An arginine on a target helix, with two glutamates close by, marks one end of this binding site; an exposed strand edge runs toward the other. The target is an OB-fold nucleic acid binding domain-containing protein from Schaalia sp. 19OD2882, and the binder is a 63-residue minibinder.

Target sequence: MRSGLALAGASASREGVEAEDEDRARRERGRIAVCDVQERAQVVLFGSLSSMTFPPEGAAAVLRATLHDGTGTIELLWHGRRSIPGLHVGARVEVEGVAGRQGGLLTIVNPLYRLVAPEHE

Starting binder: QSWITIHLRRVRIDGKPALAYLYRDDDGEILAVQFADEKTGEPLELYPPADEFEEALKIIYEQ

In silico complex, binder last:
């Protein structure tokens, strides 16, 4: 076990603690780390949404989110959706799809997804 | 018309855990910051685009 006790108080930023918690939850689920995802790979990822981006009224329906697992971030893009019930910033999710680049960012387009209840919170 | 991005940050306010929701437009301007109690979700302070944003940003970035 990596001992966080010696560092927890000194690095008690909520961001650092969150990253450690997300990484641990991912490892417990046996999922690949976002930082290891290769372009054109079929992946199943587990993490939380750190941001969501919504189109203005009148724009084409597309929903964007950023998934982070403590090791990195990847973009999620759903064409044809302006919202997804239960999918909100902070939601813990598992997503499946093929990673590719969209505007220079590693992105999964129209991933399969499932909401995951918090395990230890 | 702008795309709106909501960012979530987990912060501390007076030593207590809290959530910060940052609302940004596609020019990168912060439109609002809403703090909430992490456990209950109860809204705390809301910072619309005003002079007080400096204080909200300190809470978020000087953790």
């Amino acid at each position: 076990m990596r001992s966080g006790l010696a560092l927890a108080g000194a690095s008690a930023s909520r961001e650092g603690v969150e990253a450690e918690d997300e990484d641990r939850a991912r490892r417990e689920r046996g999922r690949i780390a976002v930082c290891d995802v290769q372009e054109r790979a079929q992946v199943v990822l587990f993490g939380s949404l750190s941001s969501m981006t919504f189109p203005p009224e009148g724009a084409a329906a597309v929903l964007r989110a950023t998934l982070h697992d403590g090791t990195g971030t990847i973009e999620l893009l759903w064409h044809g959706r302006r919202s997804i019930p239960g999918l909100h910033v902070g939601a813990r999710v598992e997503v499946e799809g093929v990673a590719g680049r969209q505007g220079g960012l590693l992105t999964i387009v129209n991933p399969l997804y499932r909401l995951v209840a918090p395990e230890h919170e | 018309q702008s795309w709106i991005t909501i960012h979530l940050r987990r912060v501390r306010i007076d030593g207590k855990p809290a959530l910060a929701y940052l609302y940004r437009d596609d020019d990168g301007e912060i439109l609002a910051v809403q703090f909430a109690d992490e456990k209950t979700g109860e809204p705390l302070e809301l910072y619309p685009p005003a002079d007080e944003f400096e204080e909200a940003l300190k809470i978020i970035y000087e953790q």

All structures and outcomes here are computed, so verdicts reflect predicted interfaces and no measured affinity.

At the start, the binder's first strand pairs with the target's edge: binder Ile4, Ile6 and Leu8 make backbone hydrogen bonds to target Phe54, Met52 and Ser50, respectively. Binder Arg9, Arg10 and Glu38 form salt bridges with target Glu15, Glu18 and Arg14, in that order. Swaps always refer to the binder, and each candidate is compared with the reference, the best design so far.

Q: How does the starting design fare with W3P and E38A, both in loops?

A: It comes out far behind in the prediction. Binder Trp3 lies against target Thr53, Phe54, Pro55, Pro56 and Val62, whereas the small proline reaches only Pro56. Ala38 gives up the salt bridge to target Arg14, which also loses its contacts with binder Arg10 and Val11. Both ends of the interface are stripped back, and either loss could matter.

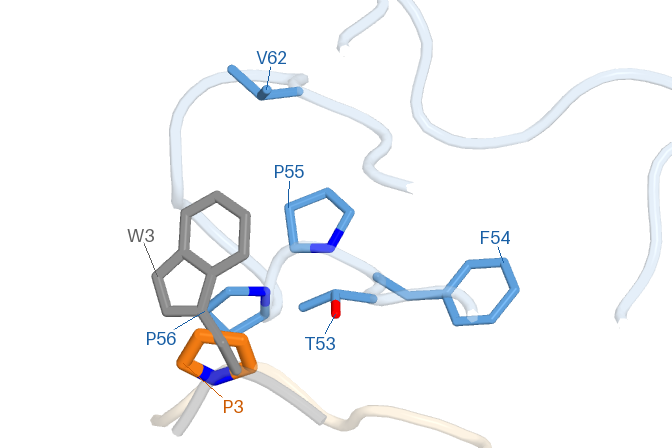
W3P beside target Thr53, Phe54, Pro55, Pro56 and Val62, with the old side chain gray, the new one orange and target residues blue. Each close-up shows one of several predicted models, with close polar atoms joined by dashes; the text follows the consensus of the predictions, so the two can differ.

Q: What happens with R10Y and V11I, neighbors on the first strand?

A: Predicted affinity is higher, and this candidate becomes the reference. Tyr10 trades the arginine's salt bridge with target Glu18 for packing across Arg14, Glu15 and Glu18, plus a backbone hydrogen bond to Glu15. Ile11 only grazes target Arg14, losing the hydrogen bond Val11 made, while binder Pro17 now rests against that arginine. An aromatic ring plausibly suits the carbon stems of these charged side chains, though the two swaps share the credit.

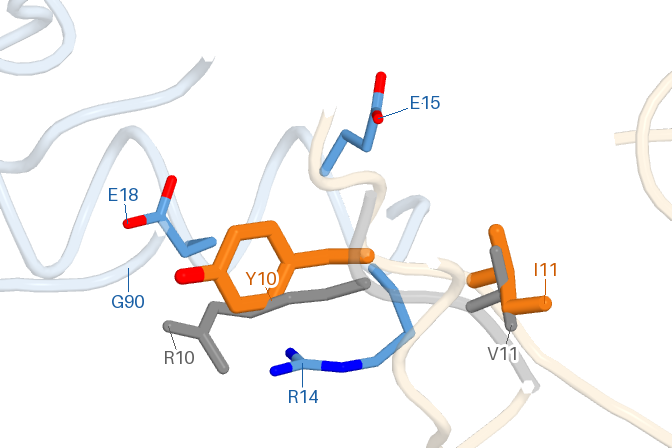
R10Y and V11I near target Arg14, Glu15, Glu18 and Gly90.

Q: What follows from L8M on the first strand together with E38R?

A: The candidate underperforms in silico. Met8 keeps the backbone bond to target Ser50 and the packing on Val89, and also reaches Gly90. Arg38 finds a salt bridge with target Glu18 but places a positive charge beside Arg14. Binder Tyr10 gains contact with target His68 and loses its hydrogen bond to Glu15. Repulsion from Arg14 may outweigh the added contacts.

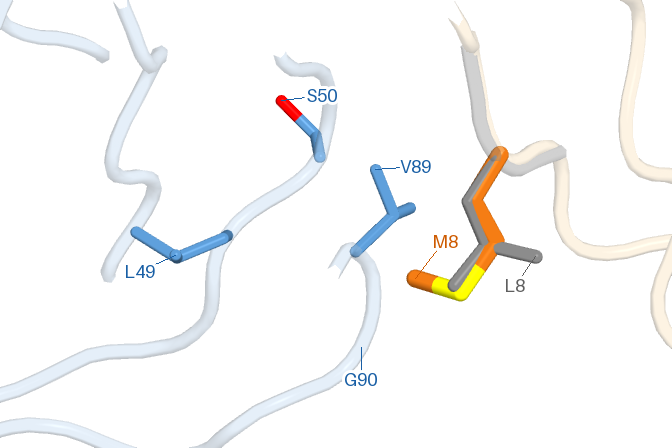
L8M with target Leu49, Ser50, Val89 and Gly90.

Q: How do R12T on the first strand and Y21W on the second compare with the reference?

A: They come out behind in the prediction. Binder Arg12 hydrogen bonds to the backbone of target Ser11 and Ala12 and lies along Arg14; the shorter threonine merely brushes Arg14. Trp21 packs against target Val89, as the tyrosine does. Lost reach at position 12 is the visible change, but a cost from the larger ring cannot be excluded.

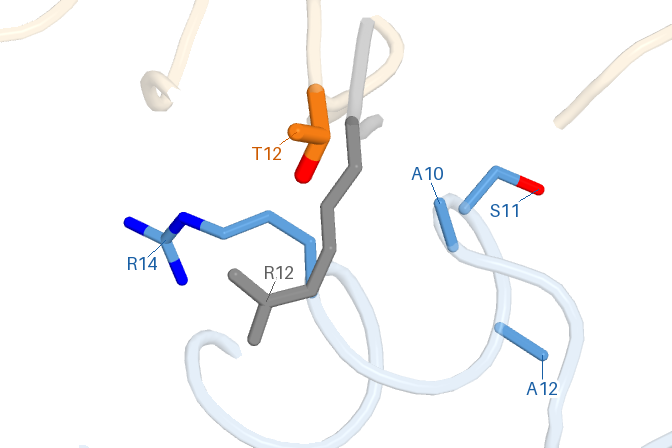
R12T with target Ala10, Ser11, Ala12 and Arg14.

Q: Where does a candidate with I11K and E38W land?

A: Its predicted affinity is much lower. Lys11 has no lasting target contact, and Trp38 leans on target Arg14 without the glutamate's opposite charge. Binder Arg9 and Tyr10 both lose their hold on target Glu15. Removing an acid while adding a base may unsettle the whole charged patch.

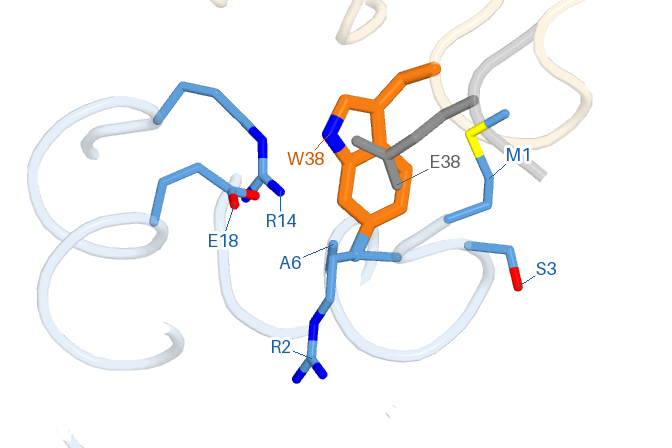
E38W with target Met1, Arg2, Ser3, Ala6, Arg14 and Glu18.

Q: What is the result of H7Q on the first strand with E55R in the binder's helix?

A: This pair outperforms the reference in silico and replaces it, so R10Y, V11I, H7Q and E55R all carry forward. Binder His7 packs against target Ser51, while Gln7 only skims Ser50 and Ser51. Position 55 has no steady target contact before or after, and binder Tyr10 loses its backbone hydrogen bond to target Glu15. The contacts do not explain the gain.

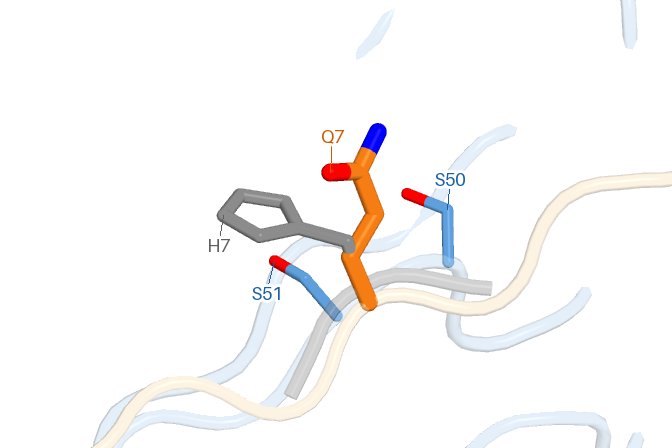
H7Q with target Ser50 and Ser51.

Q: How does the first strand respond to I4S and L8H?

A: The candidate falls far behind in the prediction, with no reliable bound arrangement. In the reference, binder Ile4 and Leu8 pair with the backbone of target Phe54 and Ser50, and Leu8 also covers Val89. Serine and histidine can offer the same backbone groups, so the hydrophobic side chains may be what helps hold this strand in position.

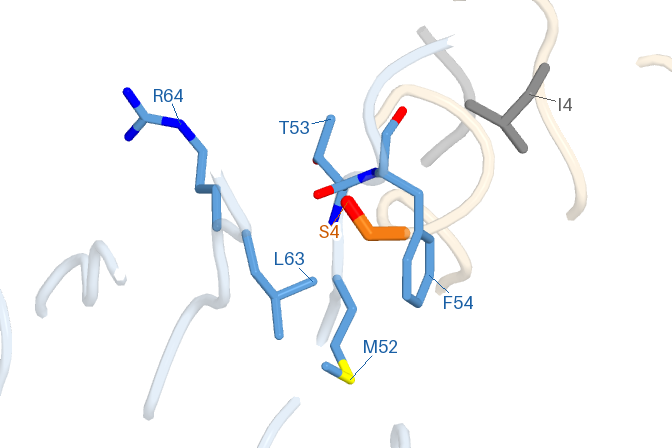
I4S, laid onto the earlier design's pose, with target Met52, Thr53, Phe54, Leu63 and Arg64.

Q: What about two loop swaps, D14N and E38A?

A: Predicted affinity is lower. Binder position 14 makes no steady contact as either aspartate or asparagine. Ala38 is left with a glancing touch on target Arg14 in place of a salt bridge. That missing charge pair is the likelier cause, although the binder sheds two acids at once.

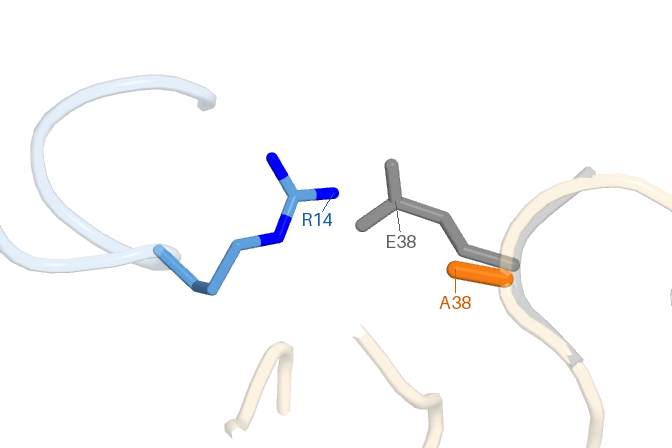
E38A with target Arg14.

Q: What do A18L on the second strand and I59V in the helix do?

A: Together they underperform by a wide margin in silico. Neither binder position has a lasting target contact before or after, so the interface offers no explanation. One side chain grows and the other shrinks, which could disturb the binder's own packing.

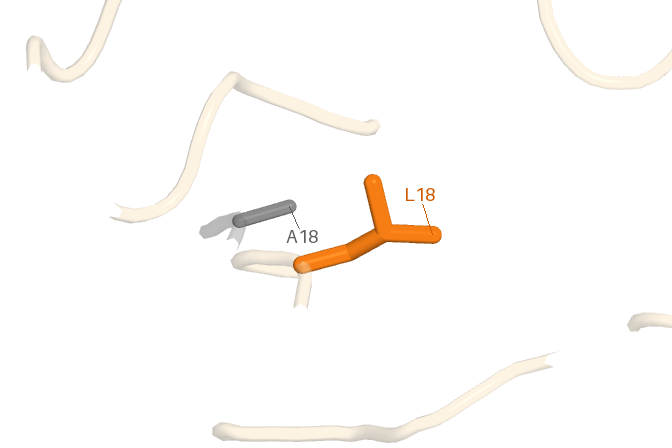
A18L, with no target residue close enough to be drawn.

Q: How does T5A on the first strand fare alongside E38V?

A: Far behind is where the prediction puts it, and no dependable pose emerges. In the reference, binder Thr5 hydrogen bonds to target Thr53 and Glu38 pairs with target Arg14. Alanine has no hydroxyl and valine no charge, so two separate polar anchors are removed, and their effects cannot be told apart.

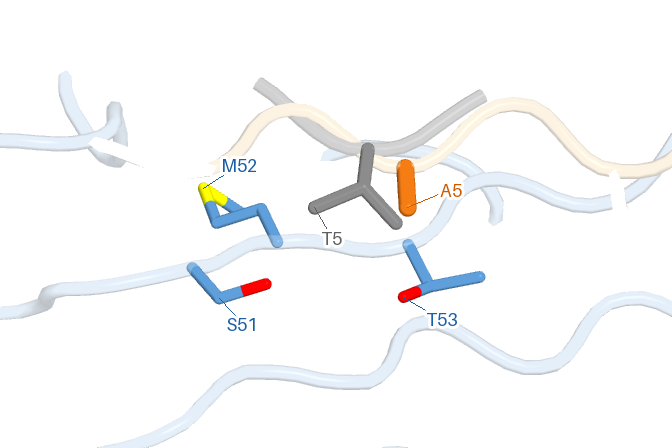
T5A with target Ser51, Met52 and Thr53.

Q: What comes of combining I4K with E38D?

A: Predicted affinity is much lower. Asp38 preserves the salt bridge to target Arg14, and binder Arg9 adds packing on target Glu15. Lys4 keeps the backbone bond to target Phe54 and touches Thr53, but binder Trp3 slips off target Thr53, Pro55 and Pro56. The loosened tryptophan suggests trouble from the neighboring lysine, though the shorter acid is not cleared.

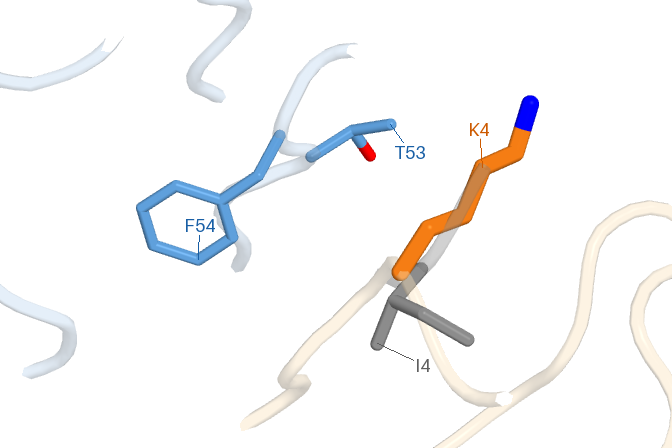
I4K with target Thr53 and Phe54.

Q: How do W3R and Y21H measure up?

A: They underperform heavily in silico, and the binder cannot be placed with confidence. The reference lays Trp3 over target Thr53 through Pro56, and Tyr21 against target Val89. Both swaps bring more polar side chains to largely nonpolar surfaces, which probably suit the original rings better.

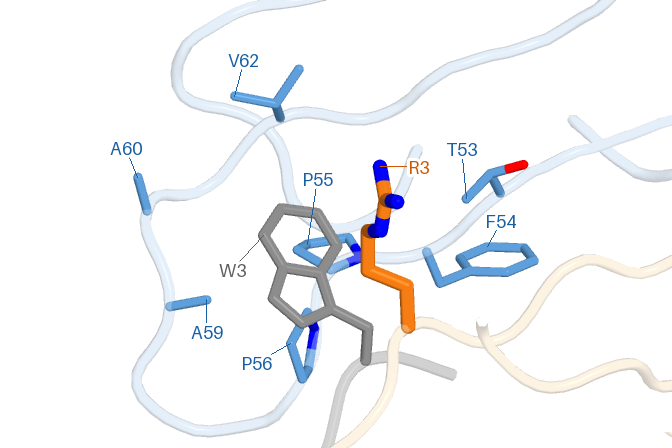
W3R with target Thr53, Phe54, Pro55, Pro56, Ala59, Ala60 and Val62.

Q: What is the outcome of Q1R, at the binder's tip, with Y21W?

A: The candidate comes out behind in the prediction. Arg1 just grazes target Pro56, like the glutamine. Trp21 makes only light contact with target Val89, where tyrosine packs against it, and binder Gln7 settles onto target Ser51. Both candidates containing Y21W trail, hinting that the bulkier ring fits less well, but neither tests it alone.

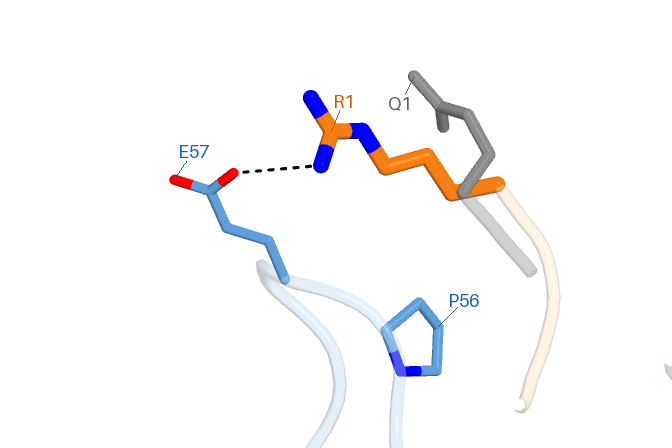
Q1R with target Pro56 and Glu57.

Q: Where do L8E and R12L, both on the first strand, leave the design?

A: Predicted affinity ends up far lower, although the contacts look alike. Glu8 still bonds to the backbone of target Ser50 and lies against Val89, and Leu12 packs on target Arg14 as the arginine does. Contact alone says little about chemical fit: a carboxylate pressed against valine may pay to shed water, and leucine lacks arginine's polar tip.

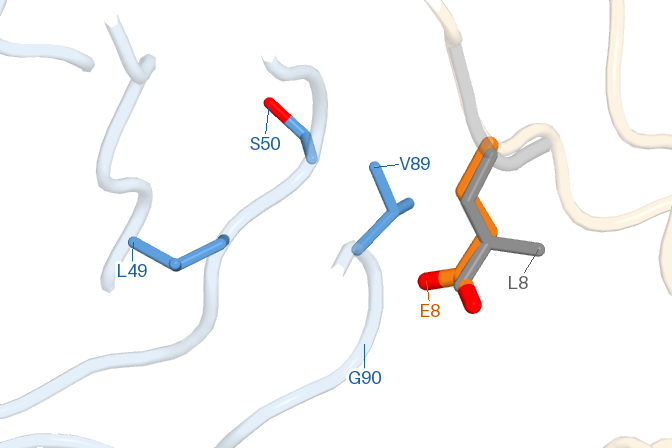
L8E with target Leu49, Ser50, Val89 and Gly90.

Q: What happens with S2T in the opening loop and Q7Y on the first strand?

A: The pair underperforms in silico. Thr2, like serine, hardly reaches target Pro56. Tyr7 packs against target Ser51, and binder Thr5 adds packing on target Thr53. These extra contacts do not account for the decline. With histidine or tyrosine at position 7, the design trails its glutamine counterpart, though a second swap clouds each comparison.

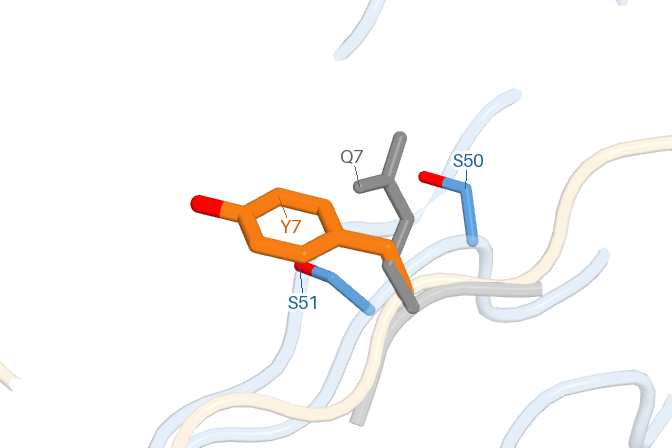
Q7Y with target Ser50 and Ser51.

Q: How do T5V and Y10F, each replacing a hydroxyl-bearing side chain on the first strand, turn out?

A: They come out far behind in the prediction. Val5 touches target Thr53 but cannot hydrogen bond to it through its side chain. Phe10 keeps target Arg14 and Glu18 but loses Glu15. Binder Tyr21 also leaves target Val89, and binder Arg12 sits close to the like charge of target Arg14. One or both hydroxyls probably help position the strand.

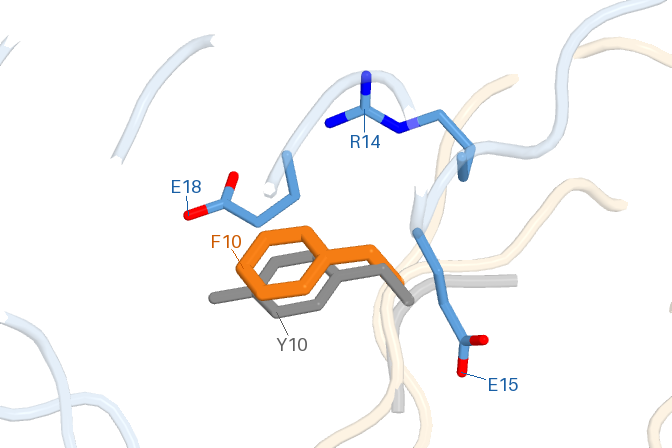
Y10F with target Arg14, Glu15 and Glu18.

The best design overall carries H7Q, R10Y, V11I and E55R. It outperforms the start in silico, and its interface is predicted with confidence.

Final binder: QSWITIQLRYIRIDGKPALAYLYRDDDGEILAVQFADEKTGEPLELYPPADEFERALKIIYEQ

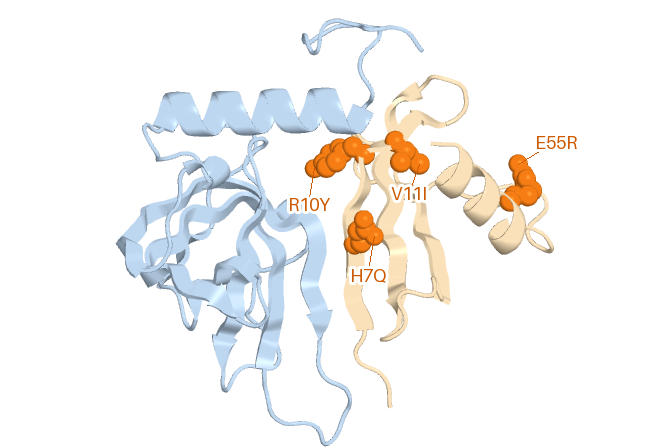
The whole final complex, with the target pale blue, the binder pale orange and side chains that differ from the start shown as orange spheres.

Because the swaps come in pairs, preferences at single positions remain inferences. The predictions favor a binder strand paired through positions 4, 6 and 8 with target Phe54, Met52 and Ser50, with hydrophobic side chains at all three. They favor tryptophan at 3 over target Thr53 through Pro56, threonine at 5 to hydrogen bond with Thr53, and tyrosine at 21 against Val89.

At the charged end, they favor binder Arg9 paired with target Glu15, Tyr10 spread across Arg14, Glu15 and Glu18, and Glu38 paired with Arg14, with binder Arg12 and Pro17 packed alongside that arginine. They weigh against polar or charged side chains at 4 and 8, replacing Trp3, removing the hydroxyls at 5 and 10, and neutralizing or reversing the charge at 38. Nor do they treat added contacts as a sure gain, or swaps away from the interface as free.